Target, a type VII secretion system protein with an EssD-like domain from Eubacteriales (possibly one domain of it): MITGTRYFNVEGMLPFENQVAEYIKRQKSNENRHVLYRVTPIYEGENLLASGVQMEAFSVEDKGEEICFNVYVYNVQPGVVINYATGESSLAQ

Starting binder, a 112-residue nanobody: EVQLVESGGGLVQAGGSLRLSCVASGITISDNGLAWYRQPPGNERDWVATIYDDETYYADSVKGRFTVSRDNAKNTLYLQMNSLEPEDTATYYCWDAWAKIWGQGTLVTVSS

Here is the predicted structure of the unmutated complex.
């Protein structure tokens, strides 16, 4: 898990994580569903904090019909200015 | 450029064995995006096997008979197929889910 804001974790990534979790939960007792899943942090230059993550997923049994996404989730917090080089933050006001 | 090249297919009698190879270039096989699929004549492509973080996963129809593995140094994915049955007759494909690329396929024919 990379360092990120609450907004990044809860409003950014969680909806996509939930898509995969719900797909697995809905499987019938005679199924064994599999999803390929990759999260890649994206850093600019030598910054200490990732600017965001790329989240990718693919449901193998149906060749991506139910789960097939490749999204960028920005590591931000509304109302907060973040210095990605150092990890410091302040209110935007 | 991303390329996946399958090989090792052929004609084999029921009960026999074959080993398929998928050589990847332009991607790193350890990224956990690779899987084996197969397309029986007149049918859709069906998932066969995947290796993910060195754990292996199989479709129920091949479990116990097929083994997926990889050699990261050669950037190659393998499928060892044992106890082959006529129902295993198909074109076998390597798929990379991240680049969304299929290989050209290799035909396996199992005669009774």
């Amino acid at each position: 898990m990379i360092t990120g804001t609450r907004y990044f974790n809860v409003e950014g990534m969680l909806p996509f994580e939930n898509q995969v979790a719900e797909y697995i939960k809905r499987q019938k007792s005679n199924e064994n569903r599999h999803v390929l899943y990759r999260v890649t942090p994206i850093y600019e230059g030598e910054n200490l904090l990732a600017s965001g993550v790329q989240m990718e997923a693919f449901s193998v049994e149906d060749k991506g019909e139910e789960i097939c996404f490749n999204v960028y989730v920005y590591n931000v917090q509304p109302g907060v200015v973040i210095n990605y080089a150092t990890g410091e933050s302040s209110l935007a006001q | 450029e991303v390329q996946l090249v399958e090989s090792g297919g052929g004609l084999v009698q029921a009960g026999g064995s074959l080993r398929l190879s998928c050589v990847a270039s332009g991607i790193t096989i350890s990224d956990n995006g690779l899987a084996w699929y197969r397309q029986p004549p007149g049918n859709e492509r069906d998932w066969v096997a995947t290796i993910y973080d060195d754990e292996t996963y199989y479709a129920d129809s091949v479990k116990g008979r097929f083994t997926v593995s990889r050699d990261n140094a050669k950037n190659t994915l393998y499928l060892q197929m044992n106890s082959l049955e006529p129902e295993d007759t198909a074109t076998y494909y390597c798929w990379d889910a991240w680049a969304k690329i299929w290989g050209q396929g290799t035909l396996v024919t199992v005669s009774s």

The site lay on target strands that presented hydrophobic L36 and F58 along with charged R38 and E56, while loops supplied H34, V60, E61 and K63. The nanobody met the loops largely with framework residues Y37, R45 and W47, and the strands with its CDRs. Numbering is sequential along each chain and follows no antibody scheme. All structures and binding effects here were computed, not measured.

## Step 1: Y52→Q

Carrying Y52→Q, the binder was predicted to bind better than the starting design. Like tyrosine, glutamine at this CDR2 position rested against target L36 and hydrogen-bonded to the backbone of target Y37. Binder T50 now reached L36 too, so the slimmer side chain may have let CDR2 settle closer. This design became the parent.

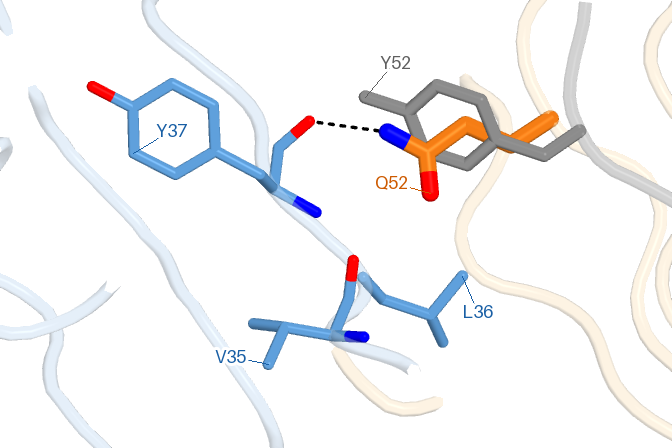
Y52→Q beside target V35, L36 and Y37, with the old side chain gray, the new one orange and target residues blue. In every panel, a dashed line is a polar contact in that particular model; the text goes by what most predictions agree on, which may be fewer bonds.

## Step 2: Q52→W/Y57→L

The prediction for Q52→W/Y57→L was a far worse binder than the parent. The variant could not be placed reliably on the target, so its contacts were unknown. Tryptophan may have been too bulky beside target L36, but the leucine, replacing a CDR2 tyrosine that lay against target H34, could also have been responsible.

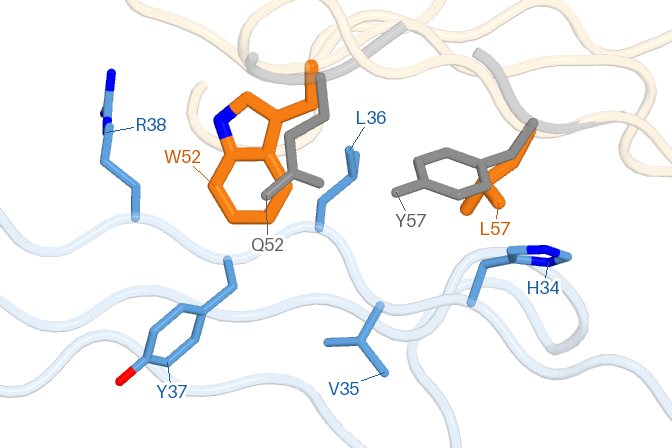
Q52→W/Y57→L laid onto the parent's pose, near target H34, L36 and Y37.

## Step 3: N32→Y/Y57→T

With N32→Y/Y57→T, affinity was expected to fall. In CDR1, N32 had no stable partner, and tyrosine only grazed target R38. Threonine kept the contact with target H34, while binder W98 lost touch with target Y37. Neither mutation could be blamed individually, and neither was kept.

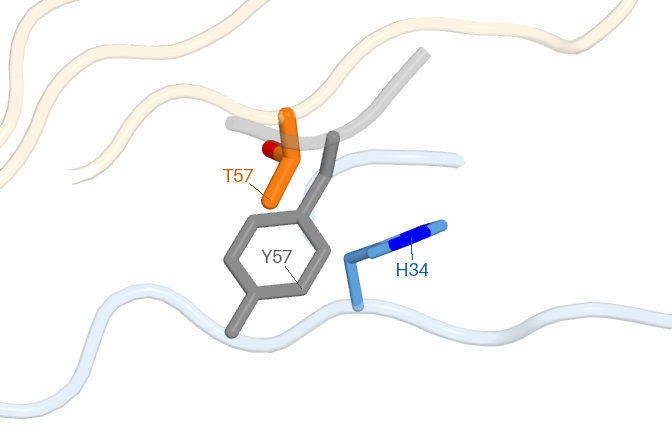
Y57→T beside target H34.

## Step 4: N32→E/Y57→S

As modelled, N32→E/Y57→S was a gain for binding. Glutamate found no lasting partner, serine stayed against target H34, and framework R45 gained a contact with target K63. These contacts explained little, although a negative charge in CDR1 might have been drawn to target R38 from a distance. Both mutations passed into the new parent.

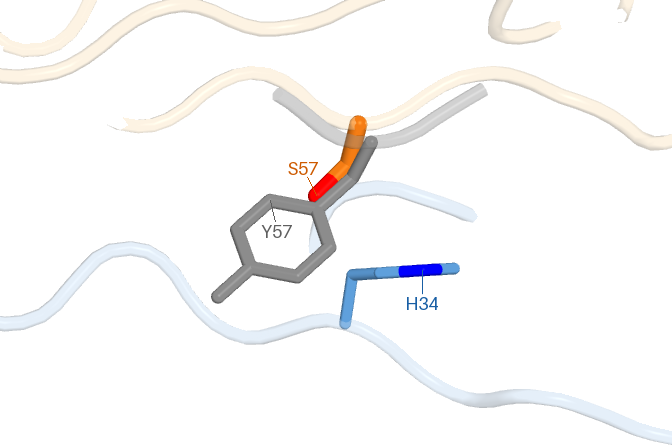
Y57→S beside target H34.

## Step 5: S57→N/W98→F

Carrying S57→N/W98→F, the binder surpassed its parent in predicted binding. In CDR3, phenylalanine kept tryptophan's contacts with target L36, Y37, R38 and E56, giving up only A57, and asparagine still met target H34. Binder E32 now formed a salt bridge with target R38, and binder A97 reached target L36. The smaller ring may have let these neighbours approach, though its effect was not separated from the asparagine's. The pair was carried forward as the parent.

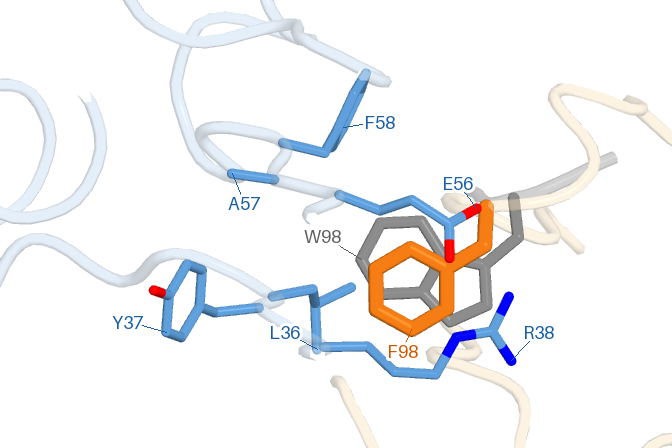
W98→F among target L36, Y37, R38 and E56.

## Step 6: N57→Q/F98→R

The computed verdict on N57→Q/F98→R was a worse binder. Glutamine preserved the contact with target H34. Arginine made a salt bridge with target E56, but gave up the ring's packing on L36 and Y37 and brought a positive charge close to R38. That target arginine now paired with binder D53 instead of E32. Repulsion and lost packing plausibly outweighed the new attraction.

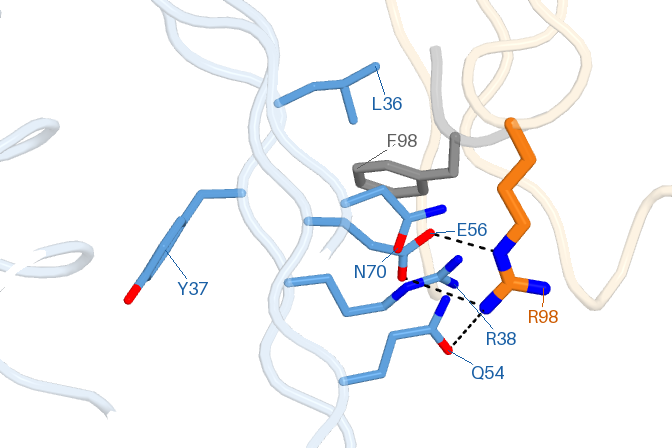
F98→R among target L36, Y37, R38 and E56.

## Step 7: E32→D/A97→I

With E32→D/A97→I, predicted affinity fell steeply. Aspartate retained the salt bridge to target R38, and isoleucine in CDR3 touched target L36 and F58, as alanine had. Only the packing of binder Y37 on target V60 disappeared, which hardly accounted for so large a loss. A branched side chain may have fitted poorly at 97, or the shorter acid may have strained the bridge.

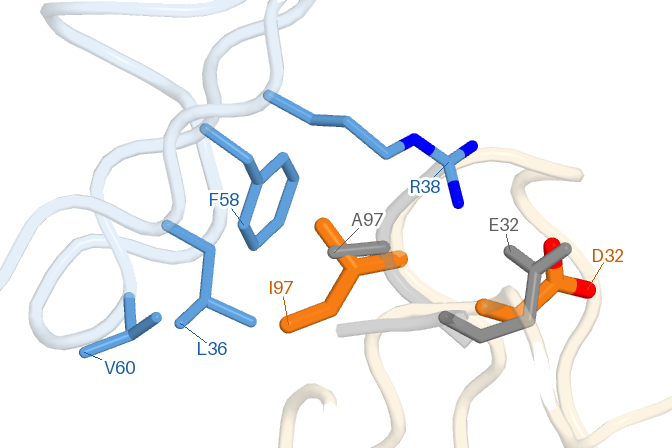
E32→D/A97→I with target L36, R38, F58 and V60.

## Step 8: Q52→I/F98→Q

As modelled, Q52→I/F98→Q was a large loss for binding. Isoleucine lay against target L36 and R38, but its nonpolar side chain could not hydrogen-bond to the backbone of target Y37. Glutamine at 98 exchanged the ring's broad packing for a hydrogen bond to target E56, and binder E32 again ceded its salt bridge to D53. Either mutation could have been costly.

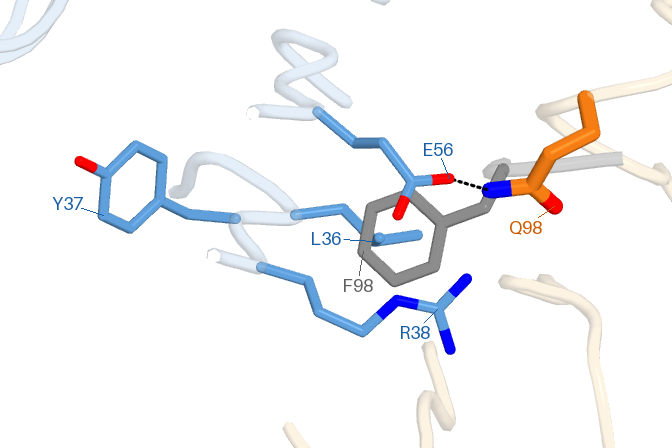
F98→Q among target L36, Y37, R38 and E56.

## Step 9: Q52→Y/N57→F

Carrying Q52→Y/N57→F, the binder was predicted to bind far worse than the parent. The two CDR2 rings still met target L36 and H34, respectively, but the hydrogen bond from 52 to the target backbone was gone. Binder Y37 and T50 also lost their packing on target V60, and A97 left target L36, suggesting that the added bulk held neighbouring residues away.

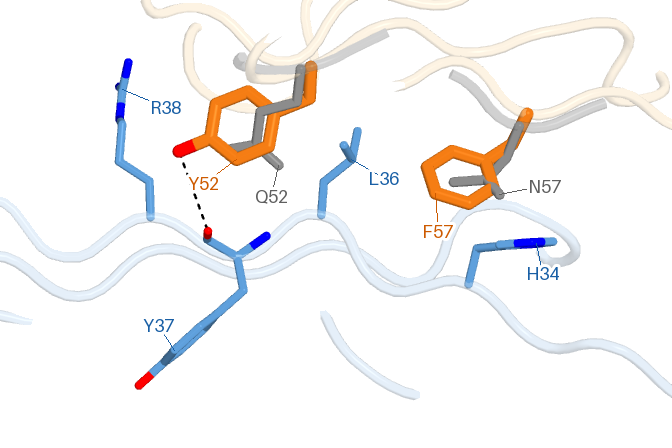
Q52→Y/N57→F with target H34, L36, Y37 and R38.

## Step 10: G33→L

The prediction for G33→L was a much poorer binder. This CDR1 glycine had only brushed target L36, whereas leucine pressed against both L36 and R38. In return, binder E32 lost its salt bridge and Q52 its contact with L36. Leucine probably took space that its neighbours needed, or disturbed a backbone shape that glycine allowed.

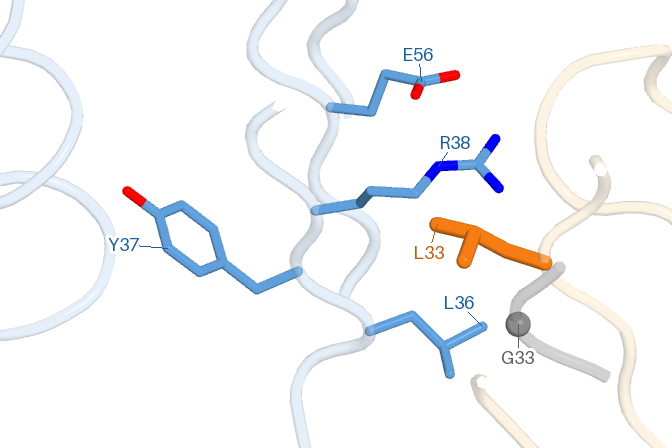
G33→L near target L36, Y37, R38 and E56.

## Step 11: Q52→F/K100→L

With Q52→F/K100→L, affinity was expected to hold about steady. Phenylalanine gave up the backbone hydrogen bond but spread across target L36, Y37 and R38. In CDR3, lysine had skimmed target C68 and N70, while leucine settled against F58 and C68. Extra packing may have offset the missing bond, or both mutations may have mattered little. The parent was retained.

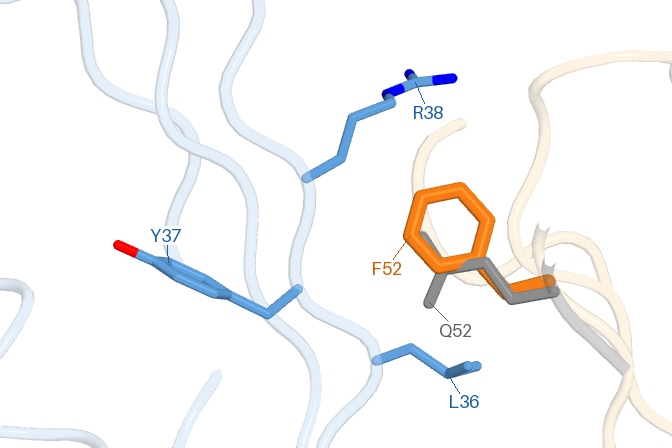
Q52→F beside target L36, Y37 and R38.

## Step 12: W95→L

As modelled, W95→L made little difference to binding. Leucine took over this CDR3 tryptophan's contact with target F58, which suggested that a smaller hydrophobic side chain sufficed there. Binder K100 and W102 gained contacts while binder Y37 and A97 lost some. The mutation was not kept.

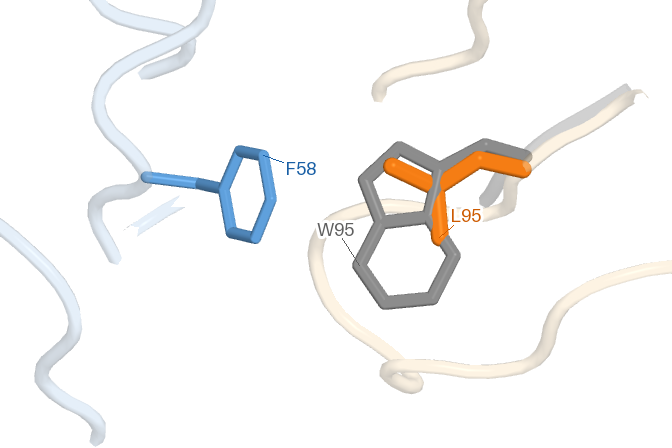
W95→L beside target F58.

## Step 13: E32→R/F98→M

Carrying E32→R/F98→M, the binder fell far below the parent in predicted binding. Reversing the charge at 32 replaced the salt bridge to target R38 with a glancing contact, although binder D53 picked up that partner. Methionine touched only target E56, so a flexible hydrophobic chain did not reproduce the flat ring's coverage. Both changes plausibly contributed.

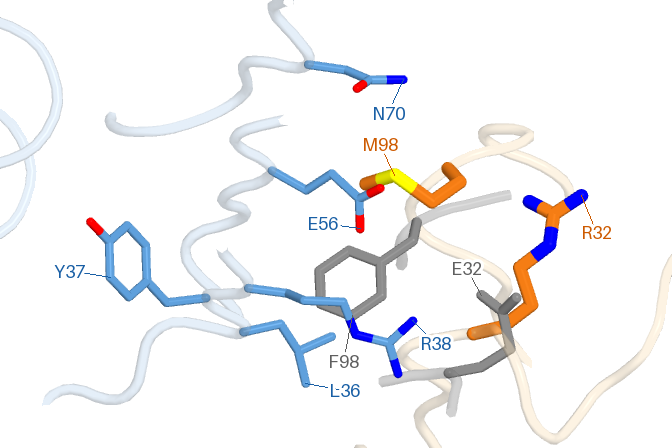
E32→R/F98→M with target L36, Y37, R38 and E56.

## Step 14: F98→D

The computed verdict on F98→D was a far worse binder. Aspartate formed a salt bridge with target R38 but sat near the like charge of target E56, mirroring arginine's problem in step 6. The ring's packing vanished, as did the salt bridge from binder E32. Made alone, this mutation tied the loss directly to position 98.

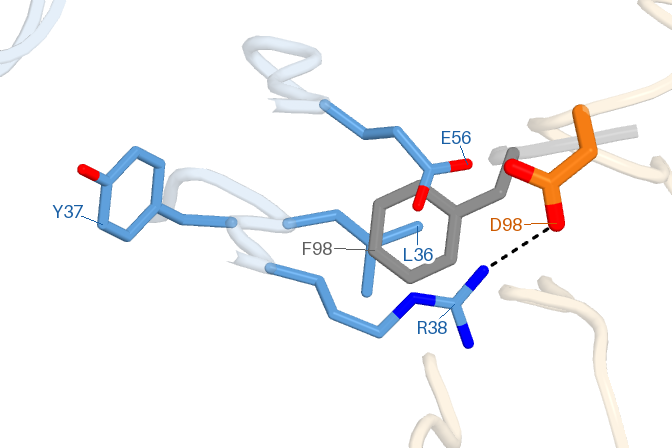
F98→D among target L36, Y37, R38 and E56.

## Step 15: W95→Y/F98→L

With W95→Y/F98→L, predicted affinity dropped sharply. Tyrosine remained on target F58, but leucine kept only target E56 among the ring's partners. The salt bridge from binder E32 and the contact of A97 with target L36 also went. Since position 95 had tolerated a change before, F98→L was the likelier cause, though it was not tested alone.

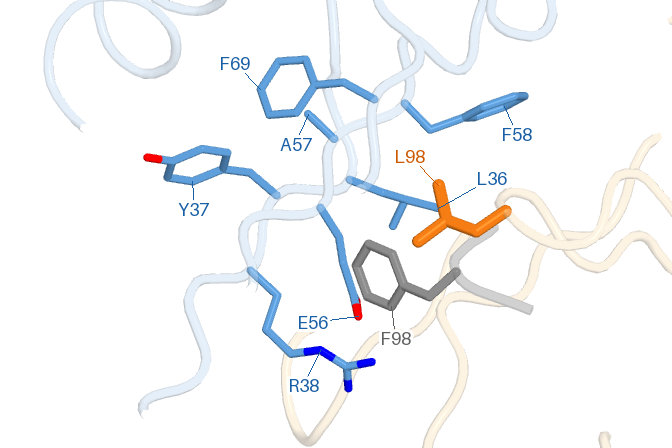
F98→L among target L36, Y37, R38 and E56.

## Step 16: T50→L/N57→Y

As modelled, T50→L/N57→Y was a loss for binding. In CDR2, threonine had spanned target L36 and V60. Leucine kept V60 but traded L36 for H34, which the tyrosine at 57 also touched. Leaving L36, or crowding two larger side chains around the histidine, may have explained the decline.

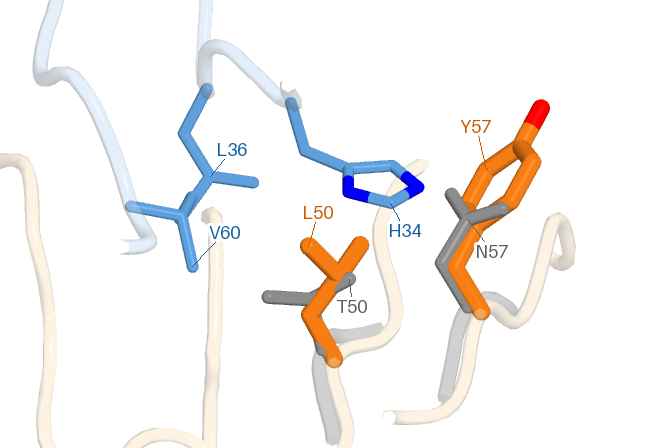
T50→L/N57→Y with target H34, L36 and V60.

## Step 17: G33→D/F98→D

Carrying G33→D/F98→D, the binder was computed to bind much more weakly than the parent. Binder D33 and D53 formed salt bridges with target R38, but E32 lost its own and D31 lost its backbone hydrogen bond to that residue. Aspartate at 98 faced target E56 with none of the ring's packing. An extra acid did not rescue F98→D.

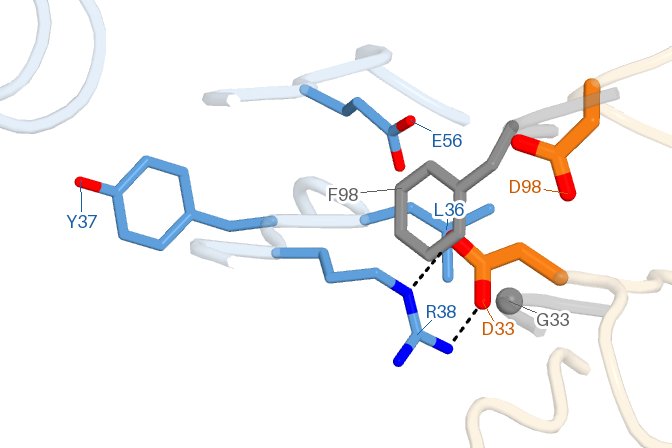
G33→D/F98→D with target L36, Y37, R38 and E56.

## Step 18: N57→D

The prediction for N57→D was a roughly neutral change. Aspartate, close to asparagine in shape, stayed against target H34, so this position appeared to tolerate a negative charge. Binder Y37 lost its packing on target V60 without evident cost. The parent was retained.

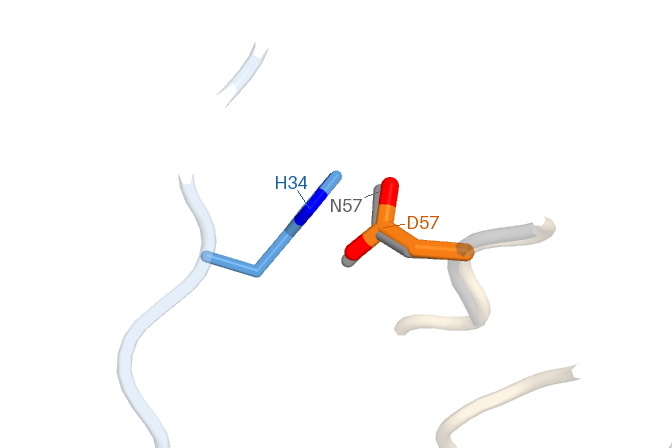
N57→D beside target H34.

## The resulting design and its lessons

The best design came from step 5 and carried N32→E/Y52→Q/Y57→N/W98→F. It was predicted to bind far better than the start, with moderate confidence in its modelled interface.

Its sequence: EVQLVESGGGLVQAGGSLRLSCVASGITISDEGLAWYRQPPGNERDWVATIQDDETNYADSVKGRFTVSRDNAKNTLYLQMNSLEPEDTATYYCWDAFAKIWGQGTLVTVSS

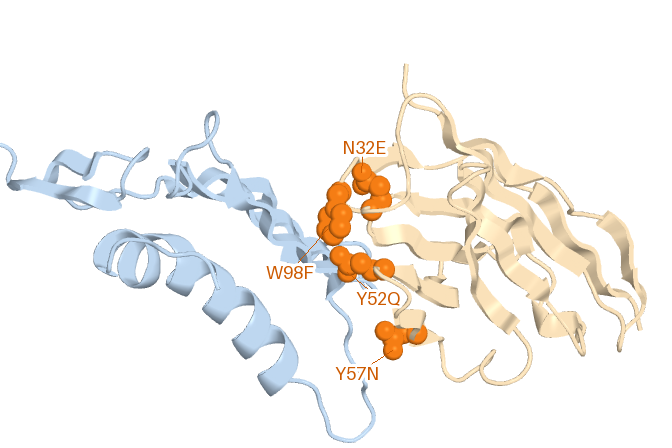
The whole final complex, with the target pale blue, the binder pale orange and the side chains that differ from the start as orange spheres.

The predictions most clearly favored an aromatic ring at binder position 98, with phenylalanine covering target L36, Y37, R38 and E56 in the best design. Every variant with a charged, polar or aliphatic residue there fared worse. Around that ring, they favored glutamate at 32 to pair with target R38, glutamine at 52 to reach the target backbone, and compact G33, T50 and A97 near target L36. The evidence for 32, 50 and 97 came only from paired mutations.

Position 95 accepted tryptophan or leucine against target F58, and small polar residues suited 57 beside target H34. Framework Y37, R45 and W47 held the target's loops but were never varied. The predictions argued against adding bulk at 33, and probably at 97, and against trading the ring at 98 for a salt bridge, since either charge there met a like charge on the target.